# Side-chain swaps in a nanobody against a YlxR domain protein

The starting design was a nanobody of 118 residues, modelled against a bacterial YlxR domain-containing protein. Every structure and binding verdict here is a computed prediction, with no experiment behind it. Residues are numbered sequentially along each chain, not by an antibody scheme.

Target sequence: MAEVTNKSRPRHVPQRTCVACRRTTVKRDLVRIVRTPEGTVEIDASGKKSGRGAYLCRAQQCWQSALKKERLDYALKTKLTPAEKEALLQYAHSLPAQSEEG

Starting nanobody: EVQLQASGGGLVQPGGSLRLSCAASGIDSIPSVMSWYRQAPGKQREVVATIDSDGTANYQDSVEGRFTISRDMAKNTVYLQMNSLKPEDTAVYFCNALDTYGGLKLYWGQGTQVTVSS

Predicted structure:
């Protein structure tokens, strides 16, 4: 037992900013979308994939806005294909309509 | 090759029930999201219900409380239980699967006709 008397719990919870609404919050409330070094666009559930990342709230409105206004394209420095946009919107439909603010 | 086969449509009276099913084959991983869409004549295809791999469901407002989406992970199959059907629910119903393993891969199935009429 007694592994470490001063058990260091992470005090510094990483925060990220949603590219659509510009809200800054803890990473677990956001979804990371990544453009990998191979050029593919993916949803990065682990947060560990290499590549240029962008974050969106777990809320449908942010995804719709980011895709309609090309904010995600800009953040990833790529032009999303219609197929990629369709897939990302499909994922967004599985999220709440709005983020939970309390 | 990936194939989605939707079934269970038919003609039913208002107030009736139907259960749609859609089996996905040829996908090596569990799809992140499976969904039901519908398209009525002269209208755009619209999302009806989604279910993710954790079992969390979302519904269009007009069907919430009447429709229930579920999935069987072992069979890679999604279901839509449709109760208290109304003429407004008349449409071709489509399923899709979003596979996010190694990219964004969205697969559509063939539709099944649902007609709610006296």
């Amino acid at each position: 037992m007694a592994e470490v008397t001063n058990k260091s719990r992470p005090r510094h919870v990483p925060q990220r900013t949603c590219v659509a609404c510009r809200r800054t919050t803890v990473k677990r409330d956001l979804v990371r979308i990544v453009r990998t070094p191979e050029g593919t666009v993916e949803i990065d559930a682990s947060g560990k994939k290499s590549g240029r990342g962008a974050y969106l709230c777990r809320a449908q409105q942010c995804w719709q806005s980011a895709l309609k206004k090309e904010r995600l394209d800009y953040a990833l420095k790529t032009k999303l294909t219609p197929a990629e946009k369709e897939a990302l919107l499909q994922y967004a439909h599985s999220l709440p309509a709005q983020s939970e603010e309390g | 090759e990936v194939q989605l086969q939707a079934s269970g449509g038919g003609l039913v009276q208002p107030g009736g029930s139907l259960r749609l099913s859609c089996a996905a084959s040829g996908i090596d991983s569990i799809p992140s999201v499976m969904s039901w869409y519908r398209q009525a004549p002269g209208k755009q295809r619209e999302v009806v219900a989604t279910i993710d791999s954790d079992g969390t469901a979302n519904y269009q407002d007009s069907v919430e409380g009447r429709f229930t989406i579920s999935r069987d992970m072992a069979k890679n199959t999604v279901y839509l239980q449709m109760n208290s059907l109304k003429p407004e629910d008349t449409a071709v119903y489509f399923c899709n699967a979003l596979d996010t393993y190694g990219g964004l891969k969205l697969y559509w199935g063939q539709g099944t006709q649902v007609t709610v009429s006296s």

The nanobody sat against a helical stretch of the target and a neighboring strand. In CDR3, L98 and L106 lay on the helix around the target's A87 and Q90, T100 rested on the strand at I43, and L104 reached both elements. The binder's S35, Y37 and N96 hydrogen-bonded to the target's Q90. Farther along, the binder's V33 met S94, T50 met H93, and N58 bonded to the backbone of S94.

## G103→Y

The CDR3 swap G103→Y scored above the starting design and was kept. Glycine had only grazed the target's V41 and E42, whereas tyrosine packed against T40 on the same strand. The binder's L104 lost its contact with V41, but the added aromatic surface probably outweighed that.

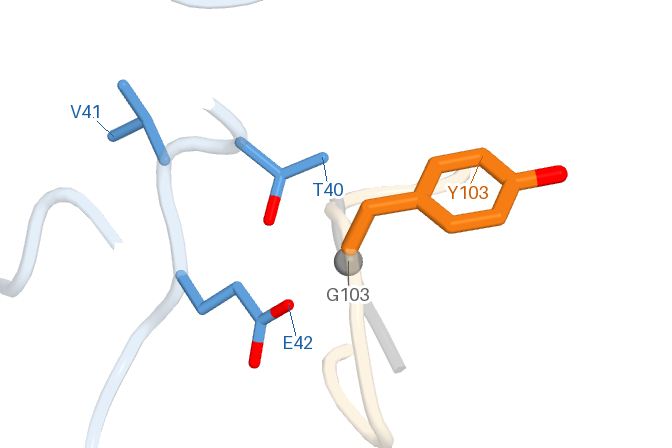
G103→Y beside the target's T40, V41 and E42, with the old side chain in gray, the new one in orange and target residues in blue. Here and below, any dashes link polar atoms that lie close in one sampled model; some don't hold up in repeat predictions, and the text doesn't count them.

## L104→F

With L104→F in CDR3, computed binding went down sharply, and the swap was dropped. Leucine had fitted among the target's I43, A87 and L88, a hydrophobic patch spanning strand and helix. With phenylalanine, no reliable placement of the binder emerged. Both side chains are nonpolar, so the patch probably selects for shape too, favoring a branched chain over a rigid ring.

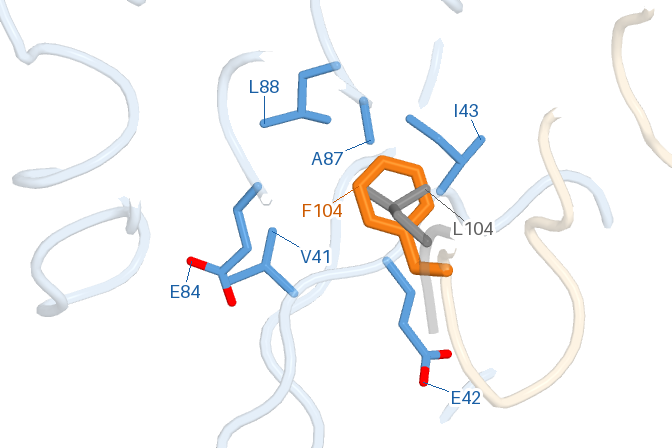
L104→F near the target's I43, A87 and L88.

## S35→N + T100→D + L106→M

The variant S35→N + T100→D + L106→M was far inferior by the score and was discarded. In CDR1, S35 had hydrogen-bonded to the target's Q90. In CDR3, T100 had touched I43, and L106 had covered E86, A87 and Q90. The new complex was too uncertain to interpret. A charged aspartate against the nonpolar I43 could be costly, but no swap could be blamed individually.

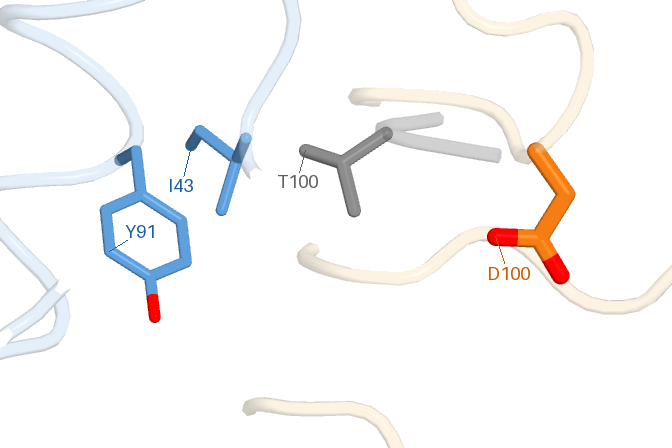
T100→D, overlaid on the earlier design's pose, with the target's I43 and Y91.

## L98→T

L98→T in CDR3 was expected to give a much weaker binder and was not kept. Leucine had lain across the target's A87, Q90 and Y91, while the threonine variant had no dependable binding position. Threonine is shorter and carries a hydroxyl, which likely made it a poor cover for the alanine methyl group and tyrosine ring.

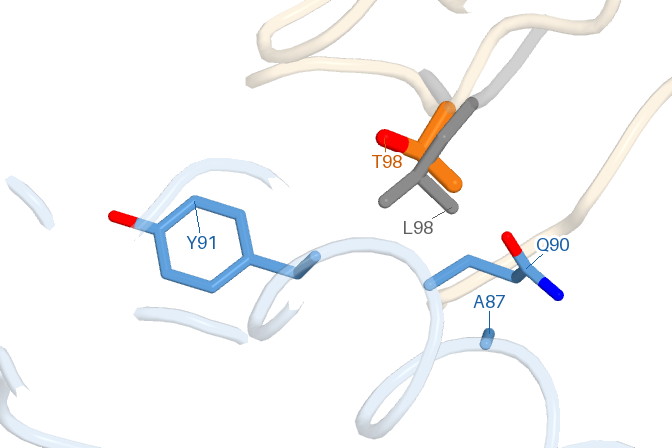
L98→T beside the target's A87, Q90 and Y91.

## G102→L + L104→D + L106→Y

The CDR3 swaps G102→L + L104→D + L106→Y scored far below the best design so far and were dropped. G102 had skimmed the target's E42 and K49, L104 had occupied the hydrophobic patch, and L106 had lain along the helix. How the variant docked remained unclear. Burying aspartate beside the target's I43 and L88 is a plausible cause, though the added bulk at the other positions may also have mattered.

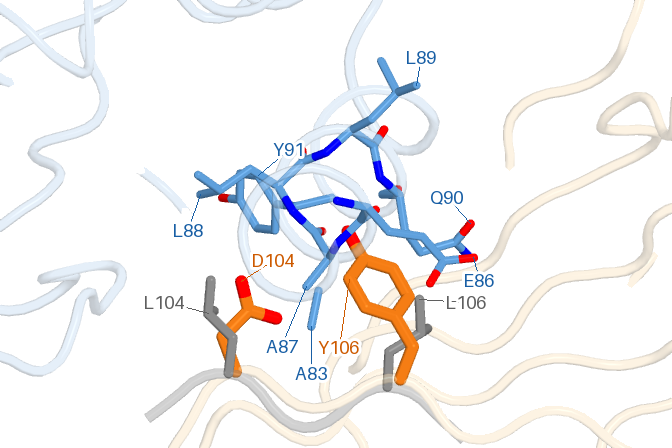
L104→D and L106→Y, overlaid on the earlier design's pose, near the target's E86, A87, L88 and Q90.

## Y101→S

Computed binding went up with Y101→S in CDR3, and the swap was carried forward. Tyrosine had made no consistent contact with the target, and serine only brushed K49. The contacts do not explain the gain, though a small polar residue may have suited the loop better than an unengaged ring.

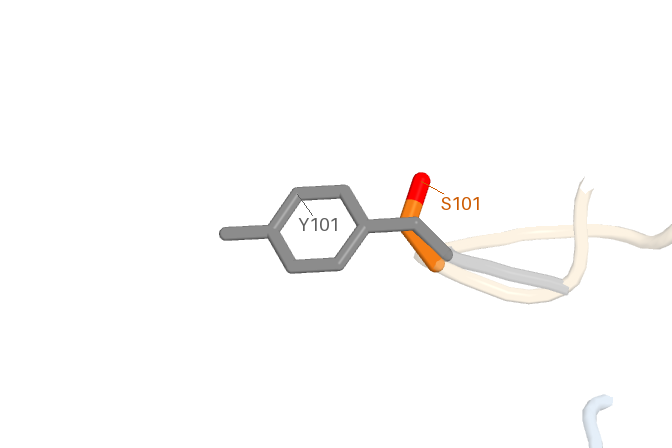
Y101→S, with no target residue close enough to be drawn.

## N96→T + G102→A + L104→G

N96→T + G102→A + L104→G, all in CDR3, was computed to be highly unfavorable and was set aside. N96 had hydrogen-bonded to the target's Q90, G102 had lain lightly against E42 and K49, and L104 had filled the space by I43, A87 and L88. No trustworthy pose remained. Glycine at 104 would leave that patch uncovered, a likely cause that could not be separated from the other swaps.

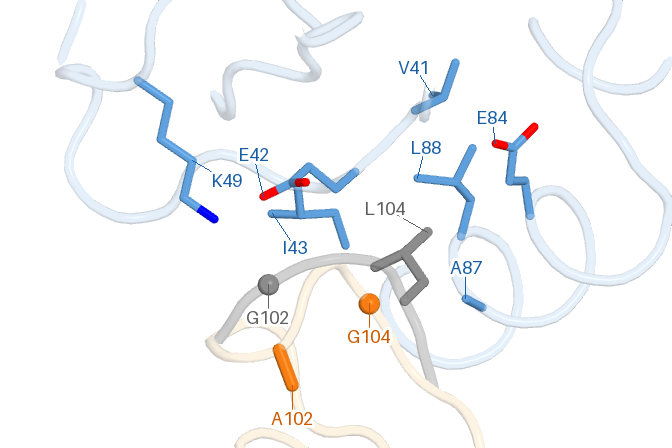
L104→G and G102→A near the target's E42, I43, K49, A87 and L88.

## S32→A + D54→G + L106→V

The variant S32→A + D54→G + L106→V was superior by the score and became the best design so far. Neither position 32 in CDR1 nor position 54 in CDR2 held a steady target contact, before or after. In CDR3, valine kept leucine's packing on the target's A87 and Q90 but no longer reached E86.

The binder's Y37 moved its hydrogen bond from Q90 to H93, while S35 lost its bond to Q90 and L98 its packing there. That original bonding pattern was apparently dispensable, but which swap brought the gain is unknown.

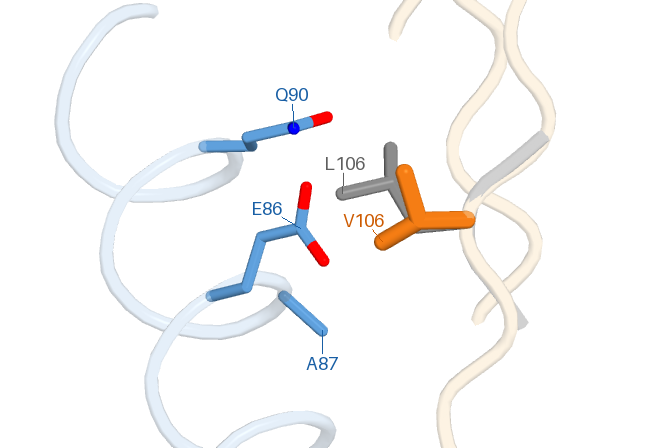
L106→V beside the target's E86, A87 and Q90.

## D28→T + L98→V + K105→R

Computed binding fell steeply with D28→T + L98→V + K105→R, and the variant was rejected. Position 28 in CDR1 stayed clear of the target, and arginine at 105 in CDR3 just reached A87. Valine at 98 packed against Q90 in place of leucine's partners, A87 and Y91.

The binder's L104 gained contact with V41 and framework W108 with Q90, but N58 lost a hydrogen bond it had been making to the backbone of the target's L95. Poorer coverage of the helix may have contributed, although the swaps were confounded.

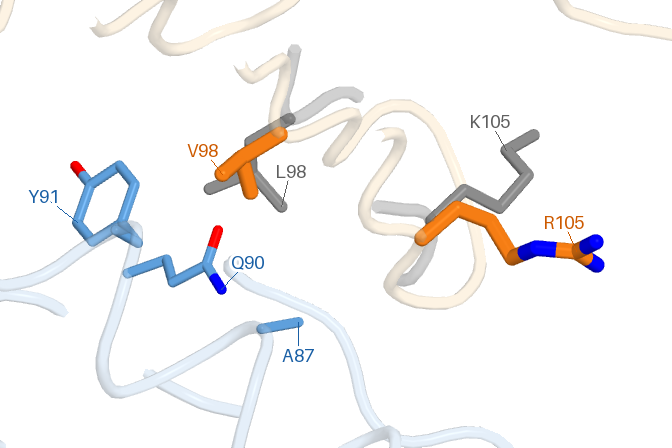
L98→V and K105→R near the target's A87, Q90 and Y91.

## T50→E + T100→M + L104→Q

T50→E + T100→M + L104→Q was expected to be a far weaker binder and was discarded. T50 in CDR2 had rested on the target's H93 and S94, T100 on I43, and L104 on I43, A87 and L88. The variant could not be placed with confidence. Glutamine's polar amide probably suited the hydrophobic patch poorly, but the longer side chains at 50 and 100 could share the blame.

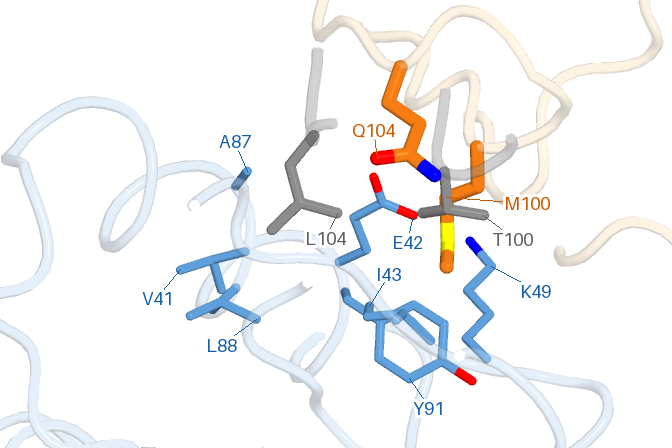
L104→Q and T100→M, overlaid on the earlier design's pose, near the target's I43, A87, L88 and Y91.

## S53→T + Y103→G + V106→L

The variant S53→T + Y103→G + V106→L scored below the best design so far and was not adopted. Position 53 in CDR2 remained away from the target. Glycine at 103 replaced tyrosine's packing on T40 with glancing contacts along the strand. Leucine at 106 reached the target's E86 again, Y37 regained its bond to Q90, and L104 met V41. Losing the tyrosine is the likeliest cause, since introducing it alone had helped.

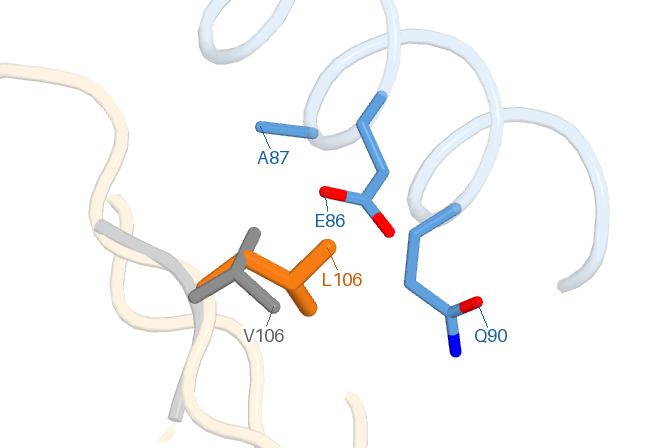
V106→L beside the target's E86, A87 and Q90.

## L98→V

On its own, L98→V was computed to be unfavorable, so leucine stayed. Valine again traded the target's A87 and Y91 for Q90. The binder's W108 picked up Q90, and N58 lost its bond to the backbone of L95. In this loop, the shorter side chain seemed unable to cover the nonpolar part of the helix.

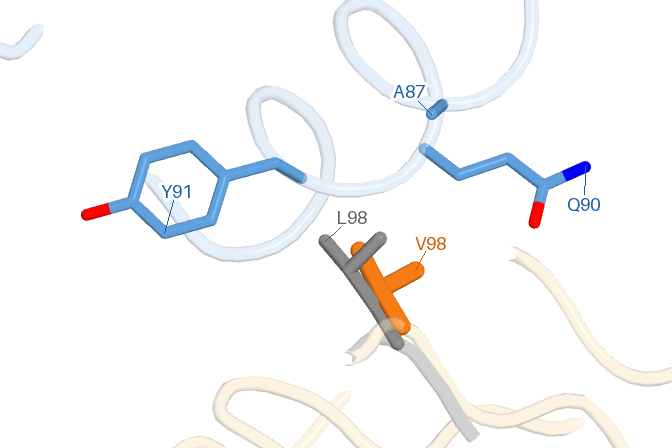
L98→V beside the target's A87, Q90 and Y91.

## G102→R

G102→R in CDR3 was inferior by the score and was dropped. Glycine had lightly touched the target's E42. Arginine only skimmed E42 and K49 and formed no salt bridge, although the binder's L104 gained contact with V41. The loop may need glycine's small size or backbone freedom here.

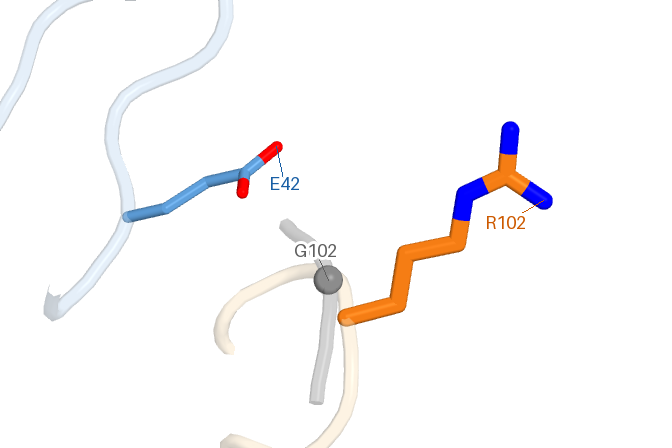
G102→R beside the target's E42.

## K105→R

K105→R left computed binding essentially unchanged and was not carried forward. Neither side chain at this CDR3 position engaged the target consistently, so exchanging one positive charge for another presumably altered little.

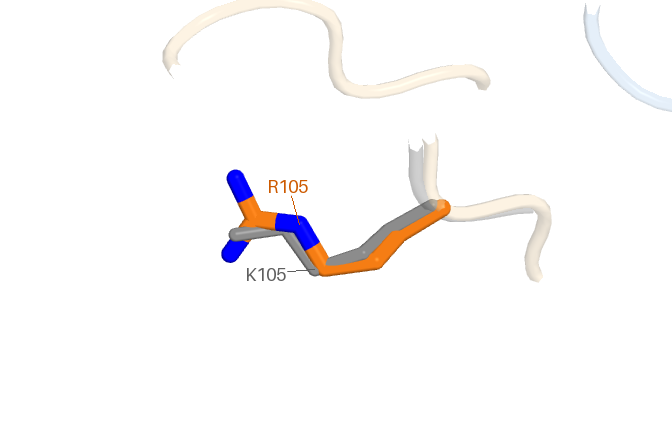
K105→R, with no target residue near enough to be drawn.

## L98→V + D99→I + K105→R

The CDR3 variant L98→V + D99→I + K105→R was expected to be a stronger binder and became the best design so far. This time valine kept the target's A87 and Y91 and added Q90. Position 99 had no steady contact as either residue, and R105 just grazed A87.

The binder's T100 formed a backbone-to-backbone hydrogen bond with I43, A32 packed against Y91, and Y37 bonded to Q90. In exchange, Y103 left T40, L104 left I43, and N58 lost its bond to L95. Since L98→V alone had hurt and K105→R alone had been neutral, D99→I may have reshaped the loop so that valine fitted. It was never tested alone, so the gain belongs to the combination.

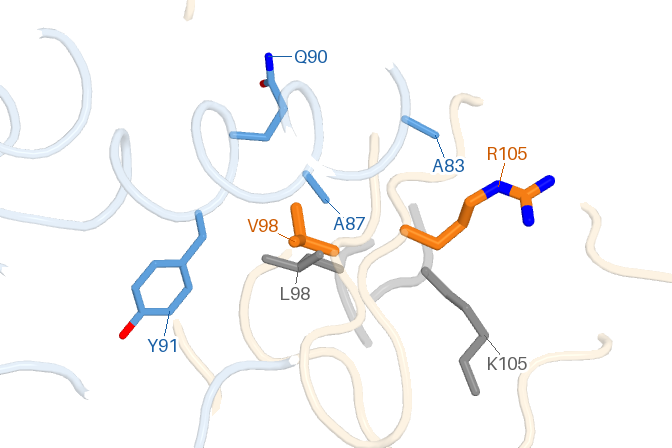
L98→V and K105→R near the target's A83, A87, Q90 and Y91.

## N96→L

N96→L in CDR3 scored level with the best design so far, and asparagine stayed. Its hydrogen bond to the target's Q90 gave way to a faint leucine contact. Framework Y37 and V47 also lost their packing on H93, and W108 its packing on Q90. These contacts, the hydrogen bond included, seem to have been expendable here.

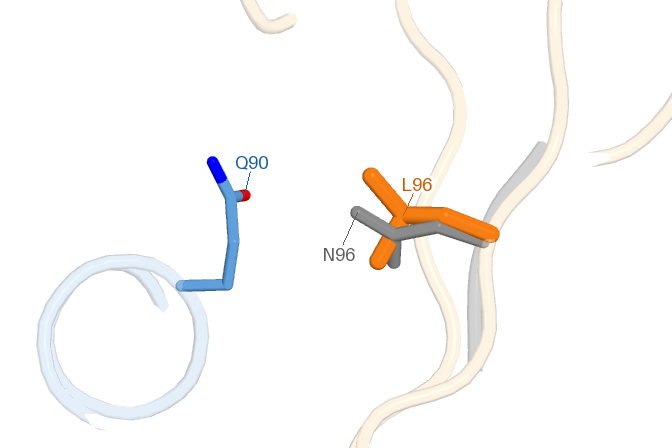
N96→L beside the target's Q90.

## V106→L

V106→L was computed to be neutral and was not kept. By this stage valine reached the target's E86 as well as A87 and Q90, and leucine covered the same residues. The binder's S35 gained a hydrogen bond to Q90 and N96 packed against it, while Y37 and V47 lost packing on H93 and W108 lost a bond to E86. Gains and losses apparently balanced.

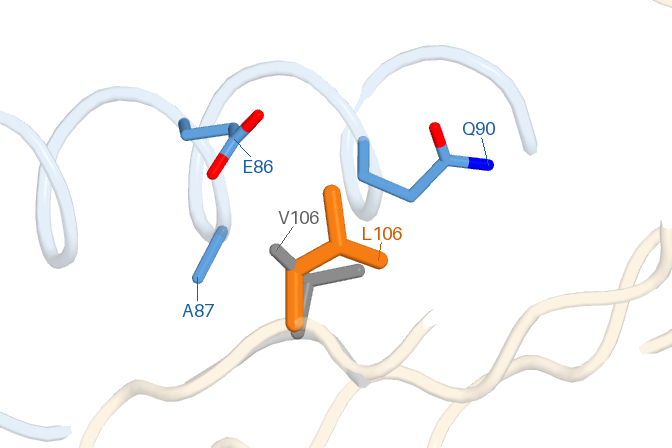
V106→L against the target's E86, A87 and Q90.

## V106→P

With V106→P, computed binding held about steady, so valine remained. Proline kept the target's E86 but exchanged A87 and Q90 for A83, earlier in the helix. The binder's N96 packed against Q90, the T100 backbone bonded to K49, and Y103 returned to T40. Meanwhile A32 left Y91, V98 left A87, and Y37 lost its bond to Q90. The loop seemed able to settle differently around another compact nonpolar residue.

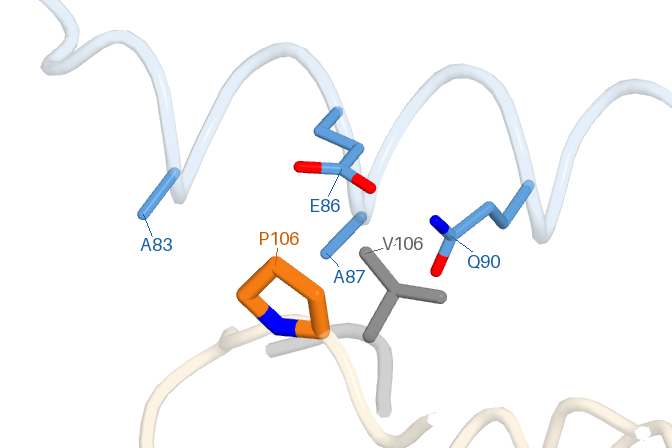
V106→P near the target's A83, E86, A87 and Q90.

## V33→L

The CDR1 swap V33→L was neither superior nor inferior by the score and was not adopted. Both residues packed against the target's Y91 and S94, while the binder's T50 lost contact with S94 and W108 with Q90. The larger side chain was tolerated but found no new partner.

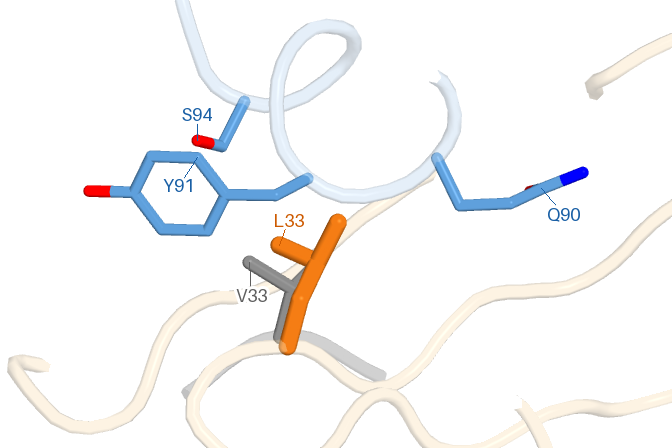
V33→L beside the target's Q90, Y91 and S94.

## The resulting design

The overall best design carried S32→A + D54→G + L98→V + D99→I + Y101→S + G103→Y + K105→R + L106→V. It scored far above the starting nanobody, and its interface was predicted with confidence.

Final nanobody: EVQLQASGGGLVQPGGSLRLSCAASGIDSIPAVMSWYRQAPGKQREVVATIDSGGTANYQDSVEGRFTISRDMAKNTVYLQMNSLKPEDTAVYFCNAVITSGYLRVYWGQGTQVTVSS

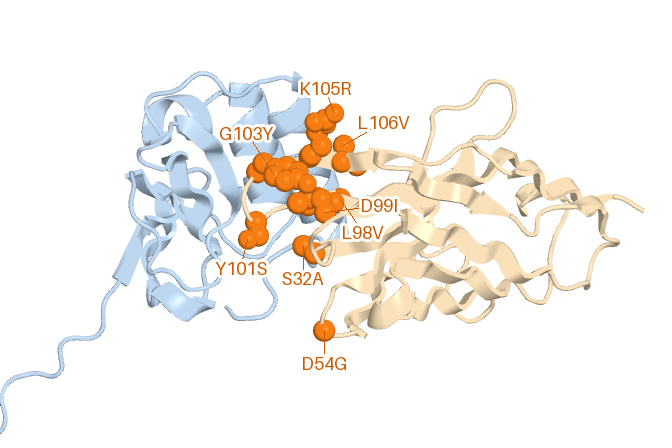
The whole final complex, with the target in pale blue, the binder in pale orange and side chains that differ from the start as orange spheres.

## What this target wants from a binder

The predictions favored a CDR3 that bridges strand and helix, with leucine at binder position 104. In the final design it packed against the target's V41, E42, E84 and L88. Phenylalanine alone was very damaging there, and aspartate, glycine and glutamine each appeared in much poorer combinations.

Position 98 called for an aliphatic side chain covering the target's A87 and Y91. Leucine served, valine was favored only alongside I99 and R105, and threonine is one to avoid. Position 106 accepted valine, leucine or proline, and position 33 accepted valine or leucine.

Along the strand, the favored design kept T100 and G102, whose backbones bonded to the target's I43 and E42. Arginine at 102 was unfavorable. Serine was preferred to tyrosine at 101, and tyrosine to glycine at 103, although its T40 contact did not persist.

Along the helix, the binder's Y37 bonded to Q90 and H93, N96 to Q90, N58 to the backbone of S94, and W108 to E86, with V47 and T50 packed against H93. Individual hydrogen bonds to Q90 came and went without tracking the outcome. The predictions favored preserving the nonpolar fit at 98 and 104 over preserving any one of those bonds.